Client: A loop aspartate sits among hydrophobic side chains at this site on a methyltransferase FkbM domain-containing protein.

The target is: MPHPEDNLPHNPDFKPFNSYSQDGEDMLLRSLLAEGQSDQPDYKGFFIDIGAHHPFRFSNTAYFYEAGWQGINIEPTPSAIKLFHHYRDRDINLAIGIGAHREKRTLYCFEDSALNSFDEQVAESYNAPIIETAEVDIFPLAQILDEHLSAGPAIDFMNIDVAGLDLQLLESNNWDKYRPKFVLVEDVDSVAGKVDASEVHSFLNSRGYELVYKTLRTLIYKAK

The starting minibinder is: MRLSADEGVNVVVVVRADPDEDPEEKAREIERELRREYPDLMKRVRRINIYQVGGRYHVVLVLE

Predicted complex (target, then binder):
């Protein structure tokens, strides 16, 4: 079956794109990046995707990867990271978790990967079978970036989708050294509620990031 | 890449925004045009979201 865009209108004012994001975040980000240096035709940027999940299903990075970009994908689920090794081999694909300190934790995996959890009690509460467990190494973000990046890299955006662990992750980065132009945080509760009450919002503001857009599920911050 | 081309892939129609036009009226016009011109595609759409950024409308057609 052809790509959905192959069957769209020929109106020259309508420019169709295949979007891999859940709510068009990749296309919004594309437009935001085009206001800067990233709009050059041969520019190939760099991303960090924490909680990467799948190489192209509901992916905020797949569009950019197909455009020649590359980045780091952090996804602790073994079956998911195998897909990244196959489809995203230009990227750095890490089967790890991000947290405040180095440790090892057991990941409890389900057929529906949205249920995956490091908390055994939560995993048992679903009444769904655990199909896989994995010992996952947890690292501070700054340590991982120190290990994989040269000094002073340009990071075009960082995507964060780690349900309930966003603040710990953010605090573990060295924001003086690793400073993405944009930070995307999936946070349905904050989008639906008061963003000003969010600890993540306060943290990013304190690090010189400004909320510039939100979708139904994602907050997009730009470095000042 | 043609692998799972339809799975997890939405359609986003990007339309240039004219500074002088009313965004809400333009958004309704775009949706009406898509529903009229491509009724079979629009039957597959679970949700339509319209965002305006960078001088463009982004009409997100979230597919089945």
């Amino acid at each position: 079956m052809p790509h959905p865009e192959d069957n769209l209108p020929h109106n020259p004012d309508f420019k169709p794109f295949n979007s891999y994001s859940q709510d068009g975040e990749d296309m919004l980000l594309r437009s935001l990046l085009a206001e800067g240096q990233s709009d050059q035709p041969d520019y190939k940027g760099f991303f960090i995707d924490i909680g990467a999940h799948h190489p192209f299903r509901f992916s905020n990075t797949a569009y950019f990867y197909e455009a020649g970009w590359q980045g780091i994908n952090i996804e602790p689920t073994p079956s998911a990271i195998k897909l990244f090794h196959h489809y995203r081999d230009r990227d750095i694909n890490l089967a790890i978790g991000i947290g405040a300190h180095r440790e090892k934790r057991t990941l409890y995996c389900f057929e529906d990967s949205a249920l995956n959890s490091f908390d055994e009690q939560v995993a048992e509460s679903y009444n769904a079978p655990i199909i896989e467990t994995a010992e996952v190494d947890i690292f501070p973000l700054a340590q991982i970036l120190d290990e994989h990046l040269s000094a002073g890299p340009a990071i075009d955006f960082m995507n964060i989708d780690v349900a309930g662990l966003d603040l710990q992750l953010l605090e573990s980065n060295n924001w003086d050294k690793y400073r993405p132009k944009f930070v995307l945080v999936e946070d349905v509760d904050s989008v639906a509620g008061k963003v000003d009450a969010s600890e993540v919002h306060s943290f990013l503001n304190s690090r010189g990031y400004e909320l510039v857009y939100k979708t139904l599920r994602t907050l997009i911050y730009k470095a000042k | 890449m043609r692998l799972s081309a339809d799975e997890g892939v939405n359609v986003v129609v990007v339309v240039r925004a004219d500074p002088d036009e009313d965004p809400e009226e333009k958004a309704r016009e775009i949706e009406r045009e898509l529903r009229r011109e491509y009724p079979d595609l629009m039957k597959r759409v679970r949700r339509i979201n319209i965002y305006q950024v960078g001088g463009r409308y982004h009409v997100v057609l979230v597919l089945e």

Consultant: That is target D23, which hydrogen-bonds to binder N49. The binder's first strand pairs with target K15, F17 and S19. Every structure and binding verdict here is a prediction from a modeled interface, not a measurement. Each round mutates the best design so far, the incumbent.

Client: Round 1 tries N10→F and R47→Q. N10 hydrogen-bonds to the backbone of target S19 and S21; R47 lies near target R217.

Consultant: Predicted binding is far weaker, and no reliable pose emerges. Phenylalanine may disrupt the strand pairing, though neither mutation is isolated.

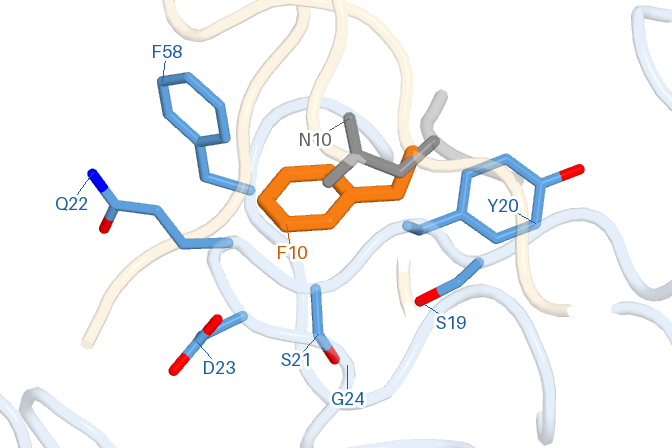
N10→F near target S19 and S21, with the old side chain gray, the new one orange and target residues blue. Each close-up shows one of several predicted models, with close polar atoms joined by dashes; the text counts only contacts that most of the models share.

Client: What about E7→P and V15→A? E7 forms a salt bridge with target R57, and V15 rests against target F14.

Consultant: This ranks better and becomes the incumbent. P7 has no lasting contact, A15 still meets F14, and binder Y51 gains a hydrogen bond to target L216's backbone. The salt bridge seems dispensable; proline may usefully stiffen the loop.

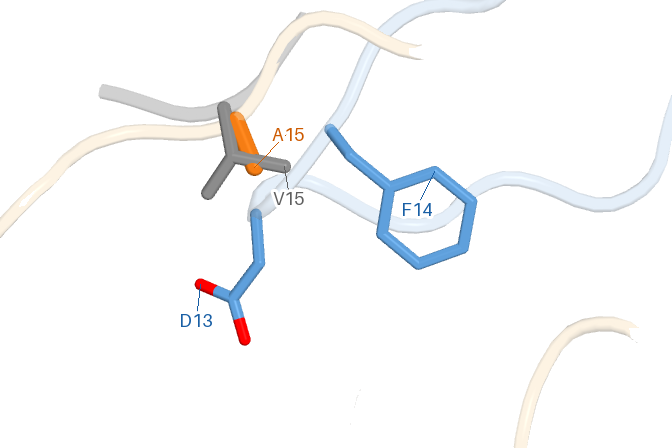
V15→A beside target D13 and F14.

Client: Round 3 combines S4→P, V9→E and V60→A. On the target, S4 grazes N18, V9 lies against N18 and Y20, and V60 covers D23 and G24.

Consultant: Predicted affinity falls sharply, with no trustworthy pose. Pressing a charge against Y20, where valine fits, is a plausible cause.

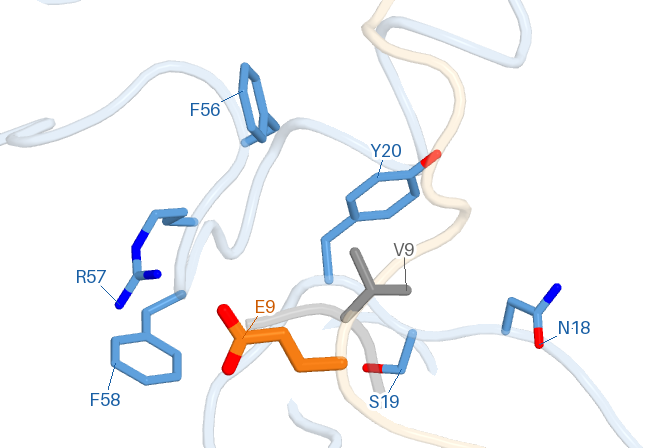
V9→E near target N18, Y20 and R57.

Client: And S4→A with H58→I? S4 brushes target N18; H58 contacts target M27 and L28 and hydrogen-bonds to S31.

Consultant: That ranks worse. A4's backbone bonds to N18, and I58 keeps the hydrophobic contacts but cannot bond to S31. That may matter, as may the hydrogen bonds lost by binder V14 and Y51.

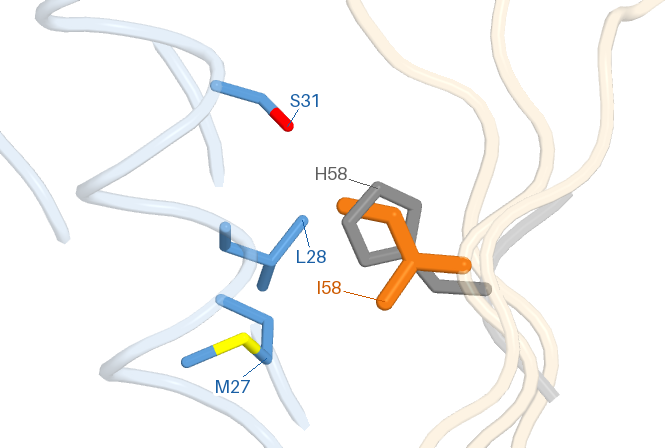
H58→I with target M27, L28 and S31.

Client: Round 5 brings R2→S and N49→K. R2 skims target N18, and N49 bonds to target D23.

Consultant: By the model, this is less likely to bind. S2 has no steady partner, and K49 lies against target L216 instead of pairing with D23. The shorter amide probably suits the aspartate's position better.

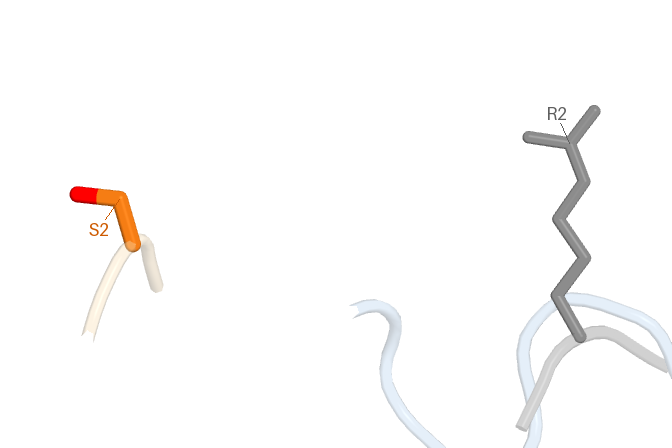
R2→S, with no target residue close enough to draw.

Client: How do V9→L, V11→A and V14→T fare? On the target, V9 meets N18 and Y20, V11 grazes P16 and F17, and V14 pairs with K15's backbone while touching F17.

Consultant: They rank far worse. Local contacts mostly survive, and T14 adds a bond to K15's backbone, though binder Y51 loses contacts with target D23 and L216. The contacts hardly explain so large a drop.

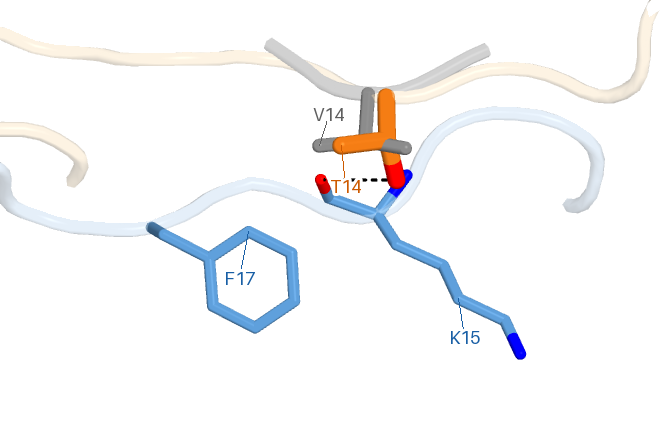
V14→T beside target K15 and F17.

Client: Round 7 has Y51→K, H58→T and V60→P. Y51 bonds to target D23 and L216 and nestles against L28, Y213 and T215. H58 meets target M27, L28 and S31; V60 covers target D23 and G24.

Consultant: These are predicted to destabilize the complex greatly, leaving no dependable pose. Losing both rings probably strips away packing, and proline may break the strand's hydrogen bonding.

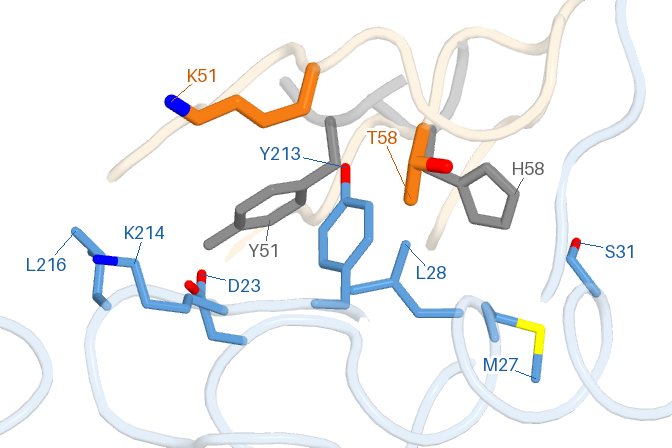
Y51→K and H58→T near target D23, L28, S31 and Y213.

Client: What of Q52→S and V62→E? Q52's backbone bonds to target Y213, and V62 lightly contacts target Q22 and D23.

Consultant: Predicted binding is weaker. S52 keeps its bond and E62 finds no partner, while binder N49 and Y51 lose their bonds to D23. Glutamate may repel that aspartate.

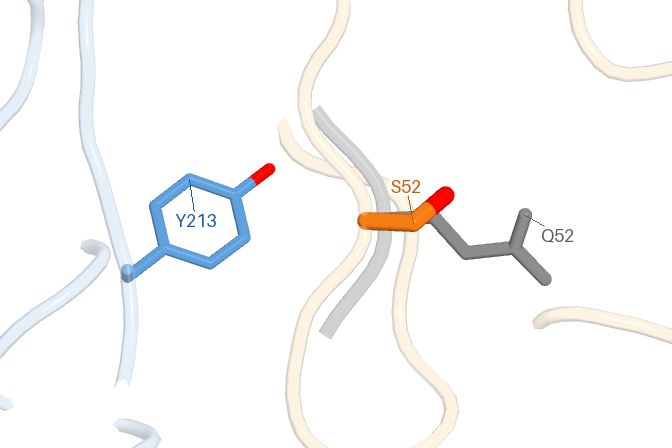
Q52→S beside target Y213.

Client: Round 9 pairs Q52→M, at that backbone bond to target Y213, with H58→V, which replaces the histidine on target M27, L28 and S31.

Consultant: Predicted affinity falls steeply, and the binder cannot be placed with confidence. Valine probably lacks both histidine's reach and its polarity, although methionine may contribute.

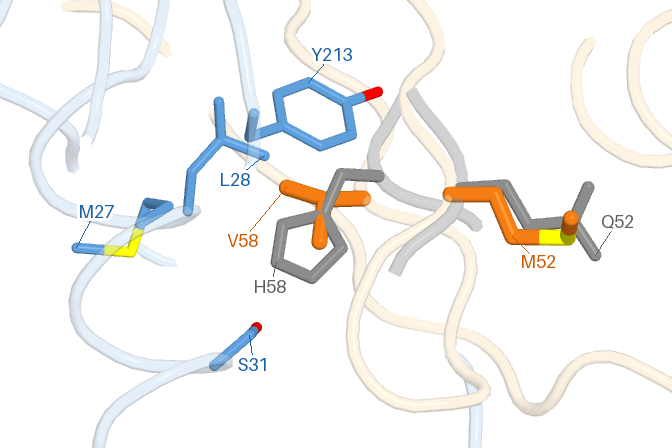
H58→V and Q52→M with target M27, L28, S31 and Y213.

Client: And Q52→E with G54→N? Q52 has its bond to target Y213, while G54 only just reaches target E35.

Consultant: Predicted binding is stronger, so both join the incumbent. E52 keeps the backbone bond, and N54 hydrogen-bonds to E35 and target S31's backbone. An amide that reaches where glycine cannot is the likely benefit.

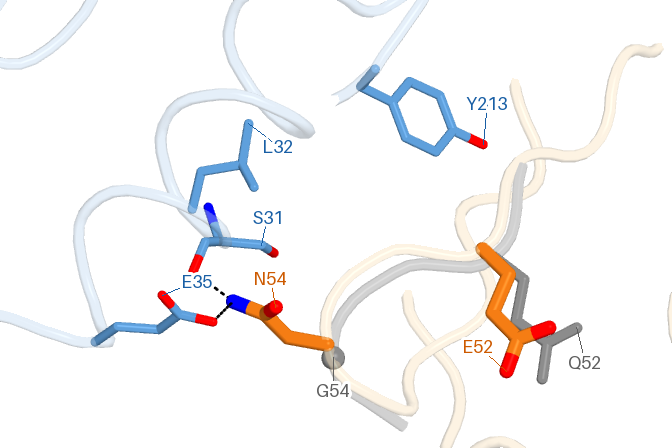
G54→N and Q52→E near target S31, E35 and Y213.

Client: Round 11 tries K26→P, I30→L and R47→N. K26 has no steady contact, I30 grazes target F14, and R47 now forms a salt bridge with target D23 and touches L216.

Consultant: The variant ranks worse. L30 settles against F14, but neither P26 nor N47 engages the target. The lost salt bridge or a proline within the helix could be responsible.

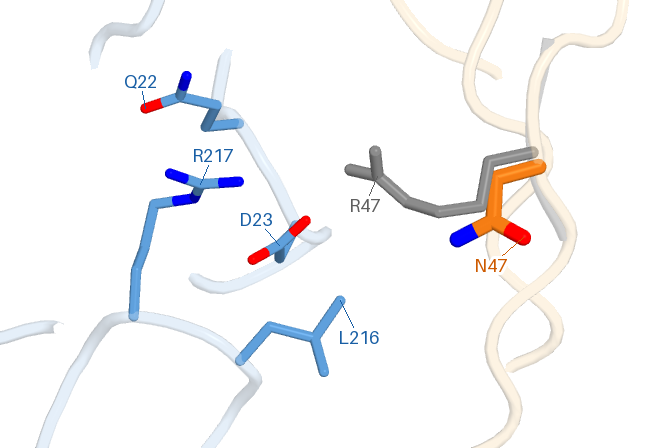
R47→N near target D23, L216 and R217.

Client: How about A15→V, V53→R and H58→Y? On the target, A15 brushes D13 and F14, V53 fits against L28, S31, L32 and Y213, and H58 meets M27, L28 and S31.

Consultant: The model makes this far less likely to bind and offers no convincing pose. Arginine probably suits that hydrophobic patch poorly, and tyrosine may crowd the target's helix.

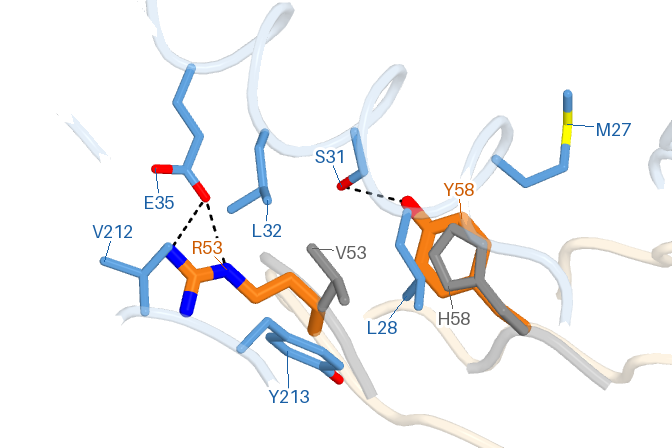
V53→R and H58→Y with target M27, L28, L32 and Y213.

Client: Round 13 combines M1→F, V14→I and E37→L. On the target, M1 contacts P16 and F17, V14 meets K15 and F17, and E37 skims P9.

Consultant: Predicted affinity rises, and all three carry forward. F1 covers target N18 as well as P16 and F17, I14 keeps valine's contacts, and L37 has no steady partner. Larger hydrophobic groups around F17 may explain the gain.

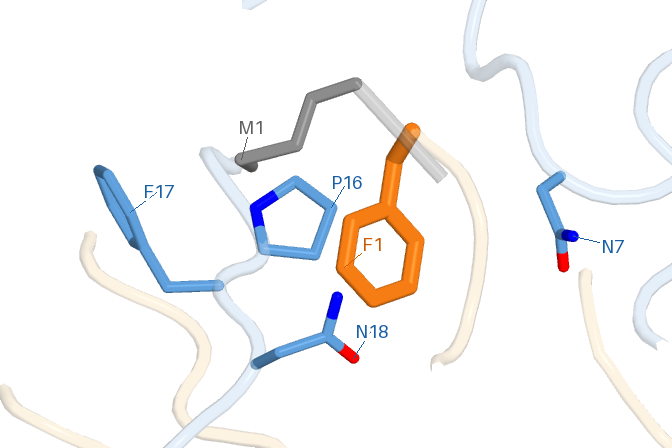
M1→F beside target P16, F17 and N18.

Client: What do A5→R and V60→A do? A5 has no lasting contact; V60 sits on target D23 and G24.

Consultant: Predicted binding is essentially unchanged, so the incumbent stays. R5 forms a salt bridge with target D6, and binder F1 and L3 gain backbone bonds. A60 scarcely reaches its partners, however, and binder Y51 loses D23. Gains and losses may cancel.

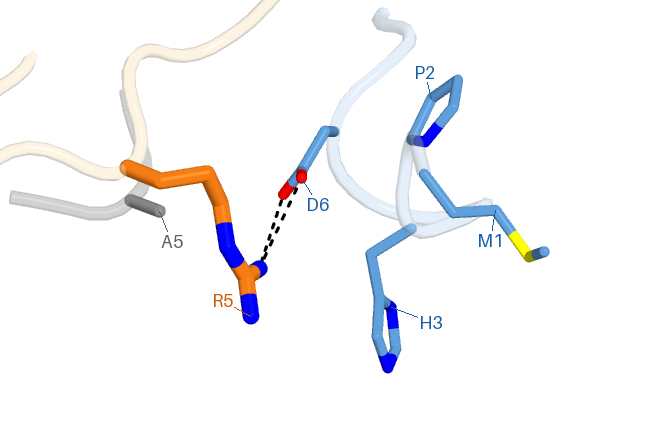
A5→R near target H3 and D6.

Client: Round 15 has V11→A and V12→T. V11 grazes target P16 and F17; V12 pairs with F17's backbone and contacts target S19 and M27.

Consultant: They are predicted to destabilize the complex. A11 makes only light contact, while T12 keeps the pairing and hydrogen-bonds to S19. Alanine may weaken the strand, or burying a hydroxyl beside M27 may cost more than its bond returns.

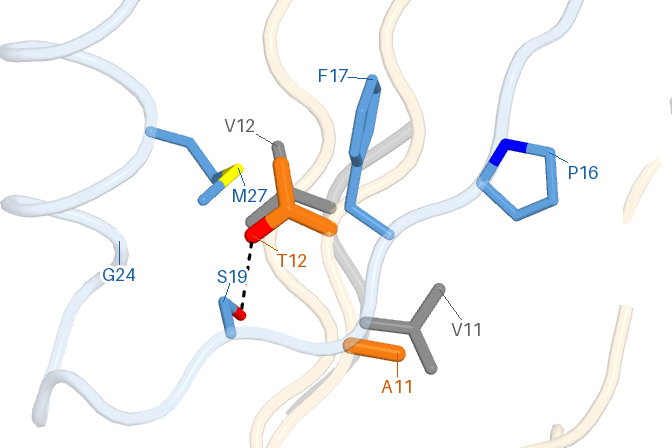
V12→T and V11→A with target F17, S19 and M27.

Client: And Y51→F with H58→S? Y51 bonds to target D23 amid L28, Y213 and T215; H58 bonds to target S31 beside M27 and L28.

Consultant: Predicted binding is much weaker. F51 retains Y213 and T215 but cannot bond to D23, binder N49 loses D23 too, and S58 merely brushes S31. Both the missing hydroxyl and the lost helix packing probably count.

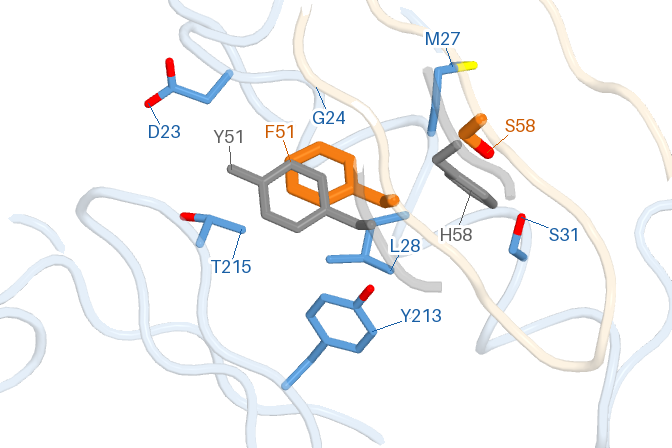
Y51→F and H58→S near target D23, L28, S31 and Y213.

Client: Round 17 pairs Y51→F with V62→F. Y51 has those same contacts, and V62 grazes target Q22.

Consultant: It ranks far worse. F51 keeps only target L28, F62 presses on target D23, and binder N49 again loses its bond. Both F51 variants suggest that the hydroxyl organizes the bonding around D23, although neither isolates it.

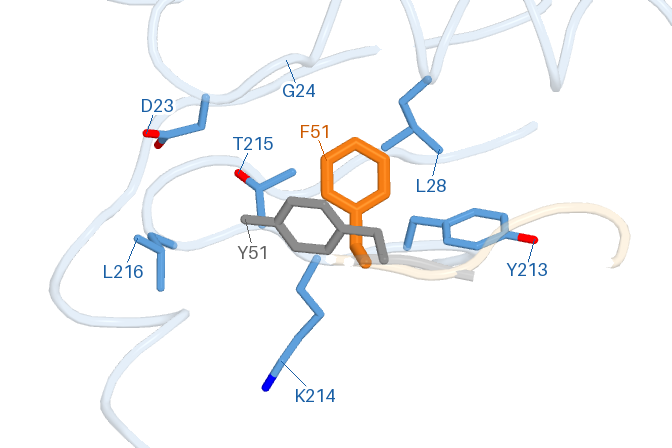
Y51→F with target D23, L28, Y213 and T215.

Client: Which design is best overall?

Consultant: The round 13 incumbent, which ranks far better than the start. It carries M1→F, E7→P, V14→I, V15→A, E37→L, Q52→E and G54→N.

Its sequence is: FRLSADPGVNVVVIARADPDEDPEEKAREIERELRRLYPDLMKRVRRINIYEVNGRYHVVLVLE

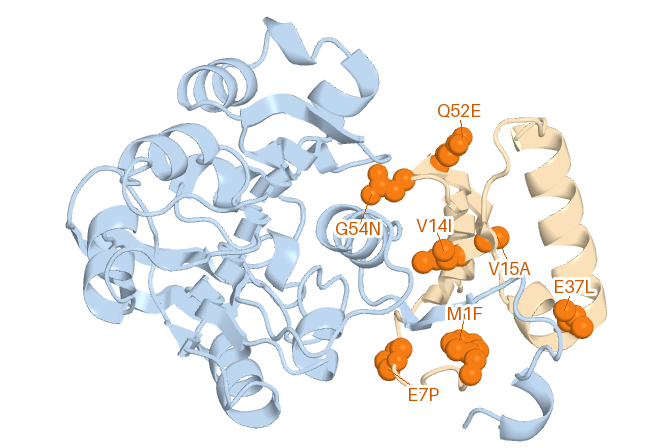
The final complex, with the target pale blue, the binder pale orange and side chains that differ from the start as orange spheres.

Client: What does this target want from a binder?

Consultant: The predictions favor a strand that pairs with target K15, F17 and S19 through binder I14, V12 and N10, supported by hydrophobic side chains at binder positions 1 and 9. Target D23 appears to want well-placed hydrogen-bond donors, here binder N49 and Y51. Against the target's helix, the predictions favor a compact hydrophobic residue at binder position 53, an amide at 54, and histidine at 58, which both packs and hydrogen-bonds.

They disfavor charge at binder positions 9 and 53, threonine at 12 or 14, alanine at 11, acidic or bulky residues at 62, and replacing N10, N49, Y51 or H58. Because the mutations come in groups, each single-position preference remains an inference.